Interviewer: The target is a helix-turn-helix transcriptional regulator from Nostoc.

Target sequence: MHKHYHFARAFKVTHGLSPYQYVLRCRLELAQQLLQNQKRSLVQVAVEAGFGNQNHMTSVFQRMLNTTPKRSQQEMSNILDHT

Starting binder: PFLEDLAEEVAEELEKIDLSDEAAVAKILAKAARKIMKESGGDEEASNEMVADLADELSDKILEKNPGIDDAKIVAIMDTLHFKHGEILSALSQ

Here is the predicted structure of the unmutated complex.
Amino acid sequence: MHKHYHFARAFKVTHGLSPYQYVLRCRLELAQQLLQNQKRSLVQVAVEAGFGNQNHMTSVFQRMLNTTPKRSQQEMSNILDHT
Amino acid sequence: PFLEDLAEEVAEELEKIDLSDEAAVAKILAKAARKIMKESGGDEEASNEMVADLADELSDKILEKNPGIDDAKIVAIMDTLHFKHGEILSALSQ
């Protein structure tokens, strides 16, 4: 029953990932998807991705990806223009 | 040492309450956020880094003190910390 879930928790602990850091990674991925829609504001992206505010989302982008939501969105726009 | 000492203080305070008491949890975390703002001199970027570091330290200490705790509870506690920090930042921009 719990073997797959229990193994995933143990793997996370062994690699130093907290449950919160795992959730932040999931929220970050959703934020990146939402940023593909150029009509959403950064505040809207932060709320919809589950960060609660833009400051927290920006902090997570900087910490985990070494970029910002604005820079990431701008890079996506540049790629689309050249494709 | 500031963030490690603060994380231990917060974890000890949380140990003394029922973690399902959301108001009590929020009160403790709001106090921690205010201590970070004082230590950072109100600097937003510095306080962002300190809150993130506190969240990492605190989640480890909460898990250590409550090994059977639900992951969703840990996430909710950390979300509350960031929410309280964001409230202070919003107030300072007035």
């Amino acid at each position: 029953m719990h073997k797959h879930y229990h193994f995933a928790r143990a793997f996370k602990v062994t690699h130093g990932l907290s449950p919160y850091q795992y959730v932040l990674r999931c929220r970050l991925e959703l934020a990146q998807q939402l940023l593909q829609n150029q009509k959403r504001s950064l505040v809207q992206v932060a709320v919809e991705a589950g960060f609660g505010n833009q400051n927290h989302m920006t902090s997570v982008f900087q910490r985990m990806l070494n970029t910002t939501p604005k820079r990431s969105q701008q890079e996506m726009s540049n790629i689309l223009d050249h494709t | 040492p500031f963030l490690e000492d603060l994380a231990e203080e917060v974890a000890e305070e949380l140990e003394k309450i029922d973690l399902s008491d959301e108001a009590a949890v929020a009160k403790i975390l709001a106090k921690a956020a205010r201590k970070i703002m004082k230590e950072s001199g109100g600097d937003e970027e510095a306080s962002n880094e300190m809150v993130a570091d506190l969240a990492d330290e605190l989640s480890d200490k909460i898990l250590e003190k409550n090994p059977g705790i639900d992951d969703a509870k840990i996430v909710a506690i950390m979300d509350t910390l960031h929410f309280k920090h964001g409230e202070i930042l919003s107030a300072l921009s007035q």

Designer: All structures and binding outcomes here are computed predictions, not laboratory measurements.

Interviewer: Is the first candidate, with binder mutations Ala52Asp and Leu89Ile, an upgrade?

Designer: No, a predicted downgrade. In helix 3, Asp52 keeps alanine's contact with target Arg63 and adds a hydrogen bond to Ser59. In helix 4, position 89 loses its faint touch on target Asn55. The new bond may not repay the cost of stripping water from a carboxylate.

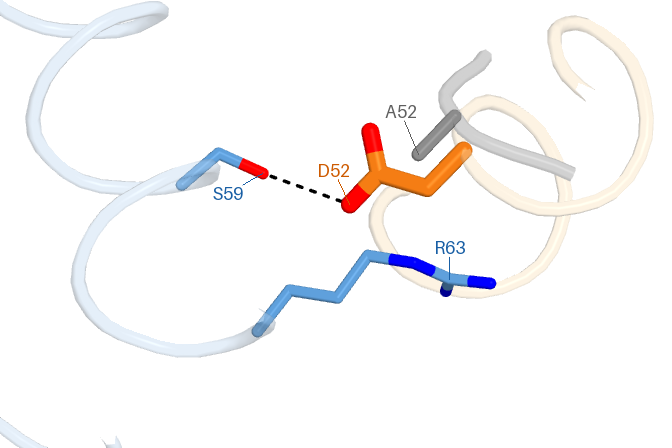
Ala52Asp beside target Ser59 and Arg63, with the old side chain gray, the new one orange and target residues blue. Each close-up shows one of several predicted models, with close polar atoms joined by dashes; only those that persist from model to model count as bonds in the text.

Interviewer: How do Asp56His and Asp79Val change binding?

Designer: They erode predicted binding severely, leaving no reliable placement on the target. Asp56 had a hydrogen bond to target Gln21 and a salt bridge to Arg63, while Asp79 paired with target Arg27. Removing both negative charges probably leaves those arginines poorly matched.

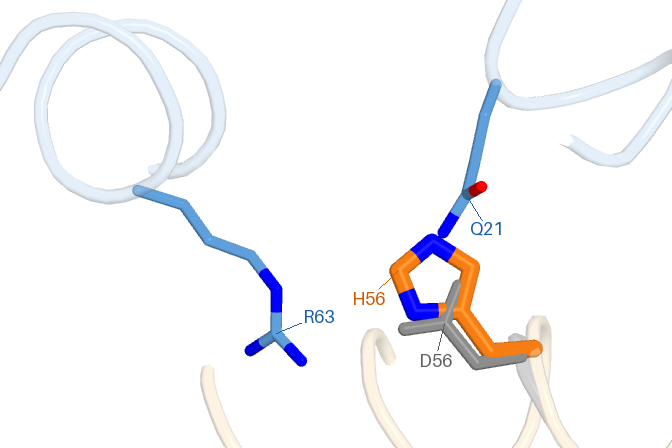
Asp56His laid onto the earlier design's pose, with target Gln21 and Arg63.

Interviewer: Do Ala52Met and Met78Leu reduce affinity?

Designer: No, predicted affinity increases, and this candidate becomes the incumbent. Alanine reached only target Arg63, whereas the long, flexible Met52 also covers Ser59 and Val60. Leu78 rests against target Tyr20, as methionine did. The broader nonpolar contact at 52 is a plausible cause, though the mutations arrive together.

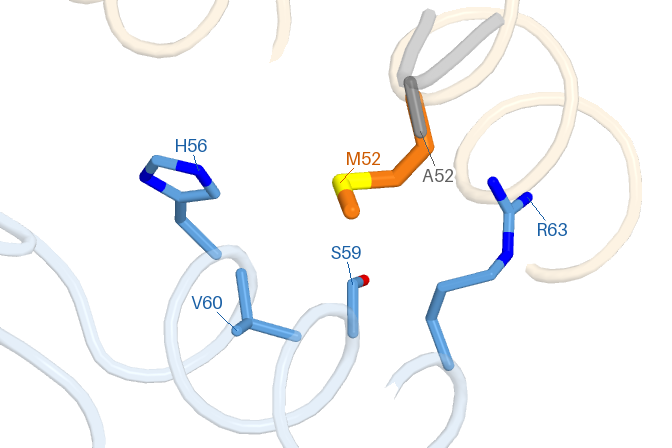
Ala52Met with target His56, Ser59, Val60 and Arg63.

Interviewer: Is the binder improved by Ala55Pro and Phe83Glu?

Designer: It appears so in the predictions, and both carry forward. Pro55 takes over alanine's contact with target Tyr20, and Glu83 grazes target Asn53 where phenylalanine had no stable partner. Binder Asp56 loses its salt bridge to target Arg63. Proline rings often sit well against aromatic ones, which may compensate.

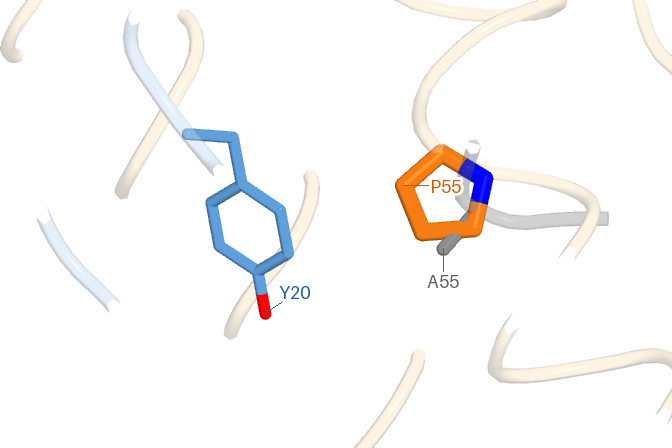
Ala55Pro beside target Tyr20.

Interviewer: Is binding diminished with Asp53Glu and Asp71Glu?

Designer: Yes, predicted binding is diminished. Asp53's salt bridge to target Arg63 fades to a glancing contact, and binder Glu49 loses its bridge there too. Position 71 stays against target Pro19 but gives up a salt bridge to Arg9. The charges are unchanged, so the extra length probably misplaces them.

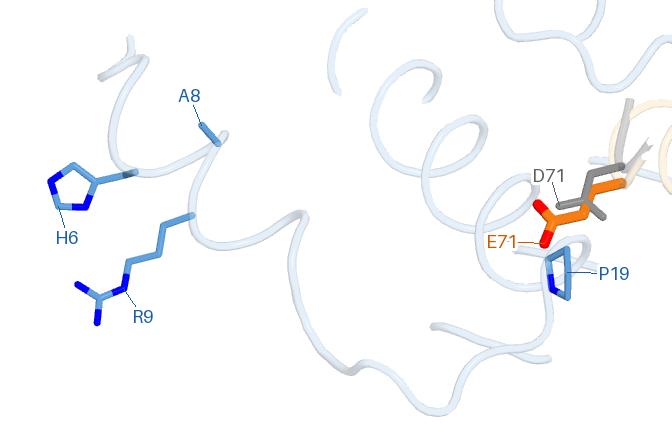
Asp71Glu with target His6, Ala8, Arg9 and Pro19.

Interviewer: Would His82Lys with Glu83Asp be an upgrade?

Designer: No, a large predicted downgrade, with no dependable bound arrangement. His82 hydrogen-bonded to target Tyr20 and His56 and lay against the latter, while Glu83 only brushed target Asn53. I suspect a flexible, charged lysine substitutes poorly for that compact ring.

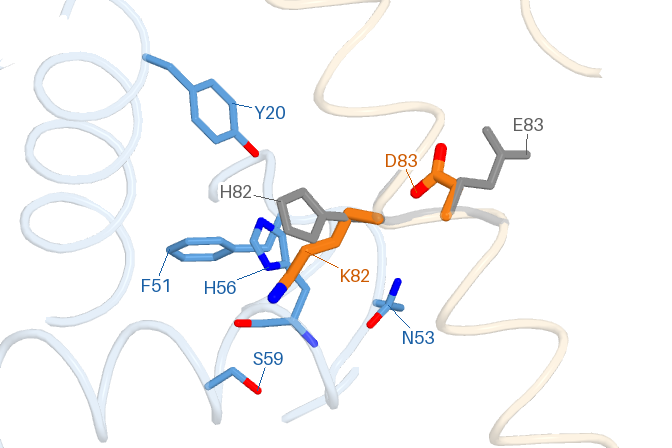
His82Lys and Glu83Asp laid onto the earlier design's pose, with target Tyr20, Phe51, Asn53, His56 and Ser59.

Interviewer: What do Ile74Glu and His82Pro do to binding?

Designer: They boost predicted binding, giving a new incumbent. Pro82 gives up histidine's hydrogen bonds but stays against target His56, and its backbone bonds to Asn53. Glu74 just reaches target Pro19, where isoleucine made no lasting contact. Binder Val75 also gains contact with Pro19, and binder Asp79 now hydrogen-bonds to target Tyr20, so helix 4 may be seated better.

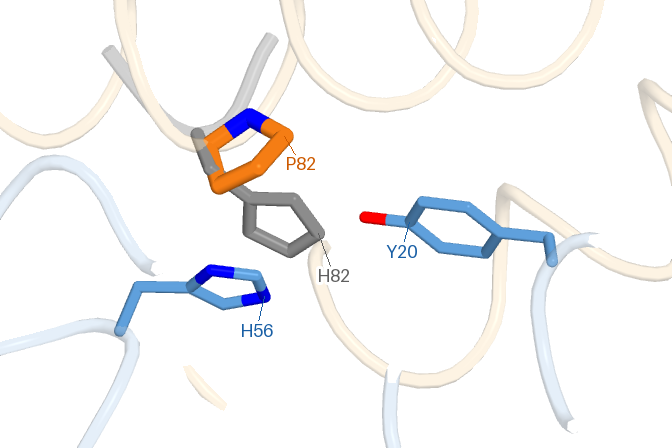
His82Pro with target Tyr20 and His56.

Interviewer: Does affinity drop with Glu49Ala and Met52Tyr?

Designer: Yes, predicted affinity falls sharply. Ala49 cannot keep glutamate's salt bridge to target Arg63, and Tyr52 touches Val60 and Arg63 but misses Ser59. Binder Asp79 gains contact with target Tyr20 while Val75 leaves target Pro19. The lost charge, the rigid ring or both could be responsible.

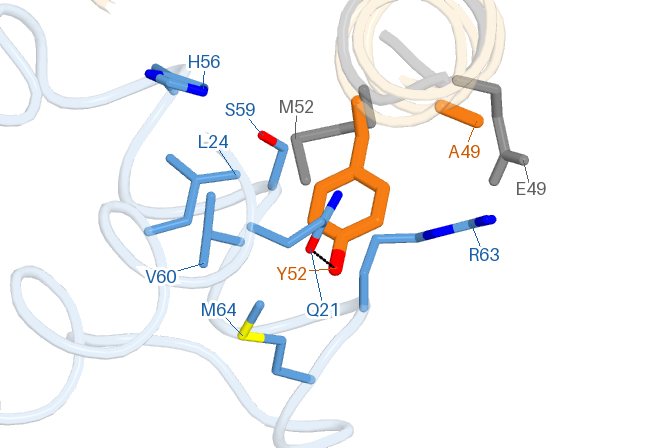
Met52Tyr and Glu49Ala with target Gln21, Leu24, His56, Ser59, Val60, Arg63 and Met64.

Interviewer: Do Asp53Glu and Leu78Arg improve the binder?

Designer: It appears not; predicted binding worsens greatly, and no convincing complex emerges. Asp53 paired with target Arg63, and Leu78 lay against target Tyr20. Glu53 appeared earlier in a milder setback, so putting arginine's charge into a nonpolar contact may add to the damage.

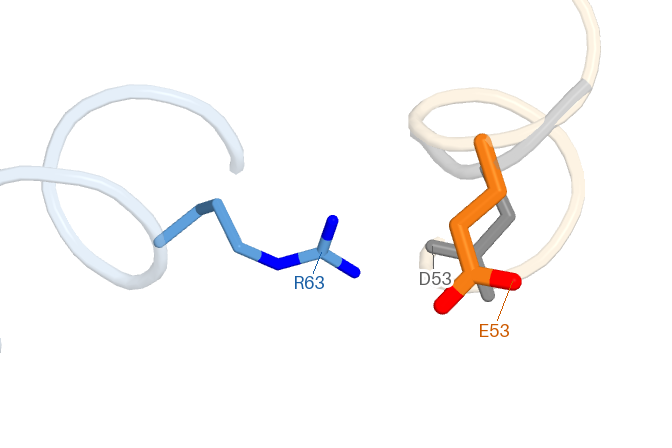
Asp53Glu laid onto the earlier design's pose, with target Arg63.

Interviewer: Is binding diminished in the Asp60Tyr and Asp71Met candidate?

Designer: Yes, it is predicted to weaken. Position 60, previously without a steady partner, meets target Arg9, and Met71 adds target Phe7 to its Pro19 contact. The binder also gains contacts with target His4, Tyr5 and Ser18, although Val75 loses Pro19. These mostly added contacts do not explain the decline.

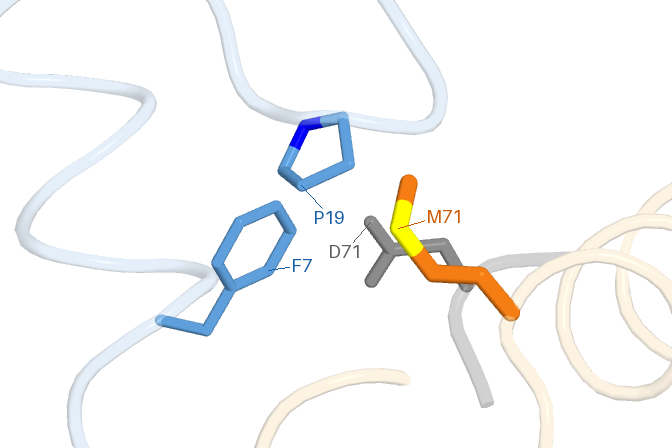
Asp71Met with target Phe7 and Pro19.

Interviewer: Are Pro55Glu and Leu78His an upgrade?

Designer: No, a steep predicted downgrade. Both positions still touch target Tyr20, Glu55 adds a hydrogen bond to target His56, and binder Asp56 regains its bridge to target Arg63. My inference is that Tyr20 prefers nonpolar neighbours, and the new bonds cannot make up for losing them.

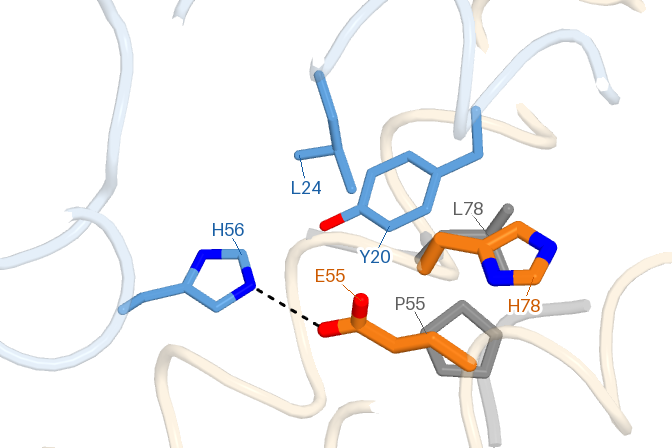
Pro55Glu and Leu78His with target Tyr20, Leu24 and His56.

Interviewer: How is binding affected by Asp53Tyr and Asp71Phe?

Designer: They erode it badly in the predictions. Tyr53 leans on target Arg63 without aspartate's salt bridge, and binder Glu49's bridge goes too. Phe71 extends from target Pro19 to Val23, while binder Val75 loses Pro19 and Asp56 gains contacts with target Ser18 and Gln21. Added surface seems a poor trade for charge pairing.

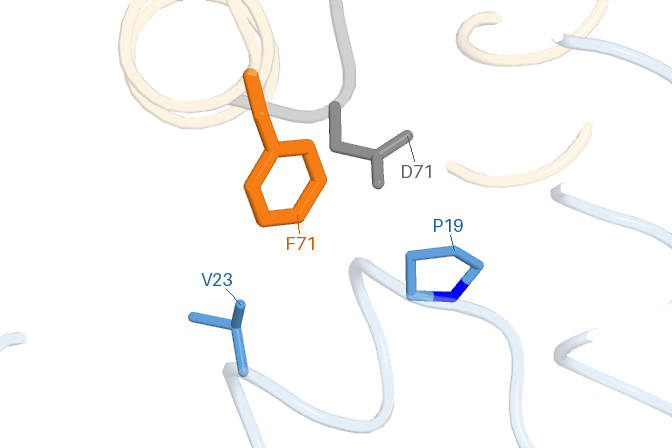
Asp71Phe with target Pro19 and Val23.

Interviewer: Do Met52Glu and Asp79Ser lower affinity?

Designer: Yes, computed affinity decreases. Glu52 hydrogen-bonds to target His56 and keeps Ser59 and Arg63, but abandons the nonpolar Val60. Ser79 has only a hydrogen bond to target Arg27, where aspartate had a salt bridge and also bonded to Tyr20. Binder Glu49 loses its bridge to target Arg63 as well. Either mutation could account for the decline.

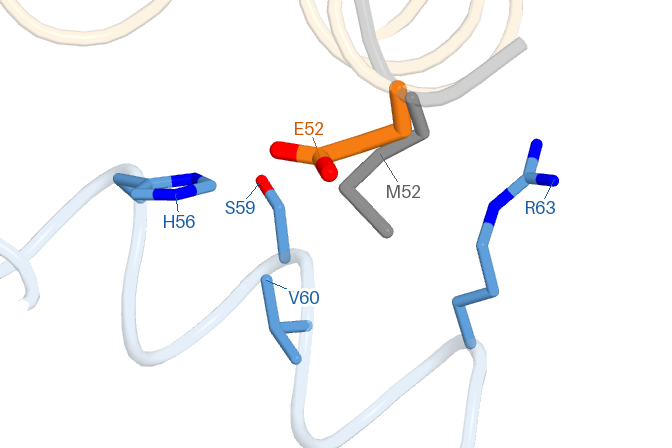
Met52Glu with target His56, Ser59, Val60 and Arg63.

Interviewer: Is the binder any better with Pro55Val and Glu64Tyr?

Designer: It appears not; modelled binding worsens. Val55 still touches target Tyr20, and position 64 has no stable partner before or after. Binder Glu49 and Asp56 even gain interactions with target Arg63, and Asp79 with Tyr20. The contacts leave this unexplained, though proline's shape may matter.

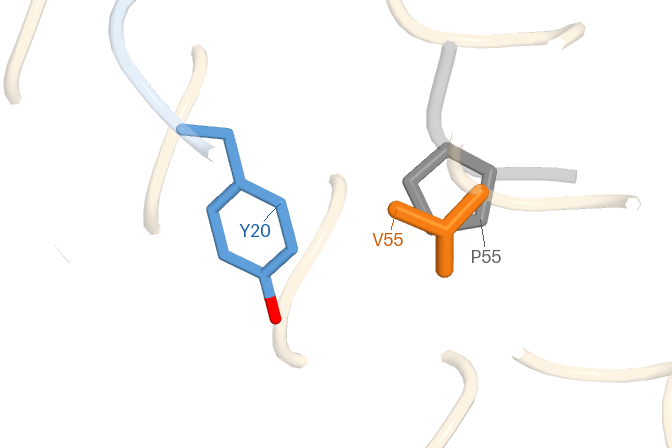
Pro55Val beside target Tyr20.

Interviewer: Do Met52Val and Leu89Glu diminish binding?

Designer: Yes, greatly, according to the prediction. The shorter Val52 keeps target Ser59 and Arg63 but misses Val60. Leu89 lay against target Asn55, which Glu89 only skims. The binder shifts position, and its Asn48 loses a hydrogen bond to Asn55. Both leucine and methionine may help hold it in place.

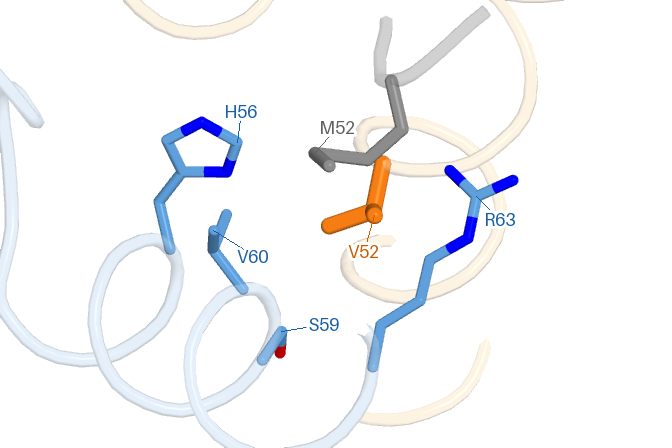
Met52Val with target His56, Ser59, Val60 and Arg63.

Interviewer: Is the combination of Met52Ala and Pro55Ala an upgrade?

Designer: No, a predicted downgrade. Ala52 keeps only target Arg63, losing Ser59 and Val60, and Ala55 hardly reaches Tyr20. Binder Val75 leaves target Pro19, while Asn48 picks up Ser59 and Asp56 bridges to Arg63. Restoring both starting alanines suggests that at least one of the larger side chains is useful.

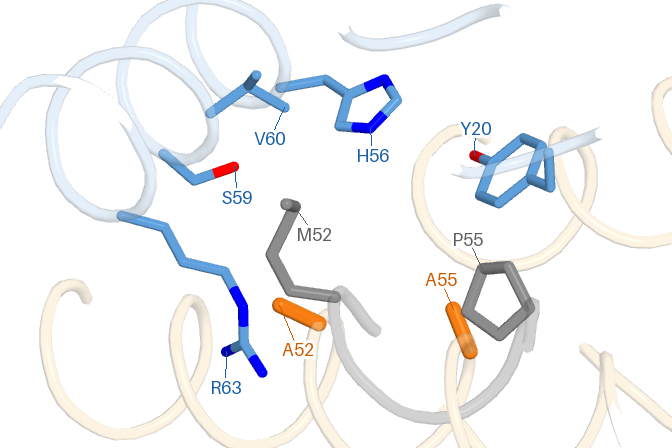
Met52Ala and Pro55Ala with target Tyr20, His56, Ser59, Val60 and Arg63.

Interviewer: Which design comes out best overall?

Designer: The incumbent carrying Ala52Met, Ala55Pro, Ile74Glu, Met78Leu, His82Pro and Phe83Glu. It is predicted to bind far better than the starting binder, with a confidently modelled interface.

Final sequence: PFLEDLAEEVAEELEKIDLSDEAAVAKILAKAARKIMKESGGDEEASNEMVMDLPDELSDKILEKNPGIDDAKEVAILDTLPEKHGEILSALSQ

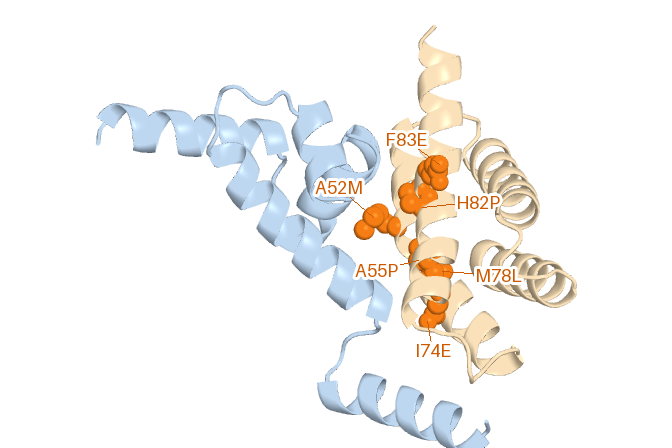
The whole final complex, with the target pale blue, the binder pale orange and side chains that differ from the start as orange spheres.

Interviewer: What does this target want from a binder?

Designer: The predictions favor nonpolar contacts from helices 3 and 4, flanked by well-placed acids. Binder Pro55, Val75 and Leu78 surround target Tyr20, with Val75 also covering Pro19 and Val23. A long, flexible Met52 spans target Ser59, Val60 and Arg63. Compact Pro82 meets target His56, and Leu89 joins the hydrogen-bonding Asn48 at target Asn55.

Among the binder's acids, the predictions favor Glu49 and Asp53 for target Arg63, Asp79 for Arg27 and Tyr20, Asp56 for Gln21, and Asp71 beside Pro19.

Mutations came in pairs, so individual blame is uncertain. Still, the predictions argue against removing or lengthening those acids, putting polar side chains at 55 or 78 or lysine at 82, and replacing Met52 with something short, acidic or aromatic. Extra contacts alone are no guarantee of better predicted binding.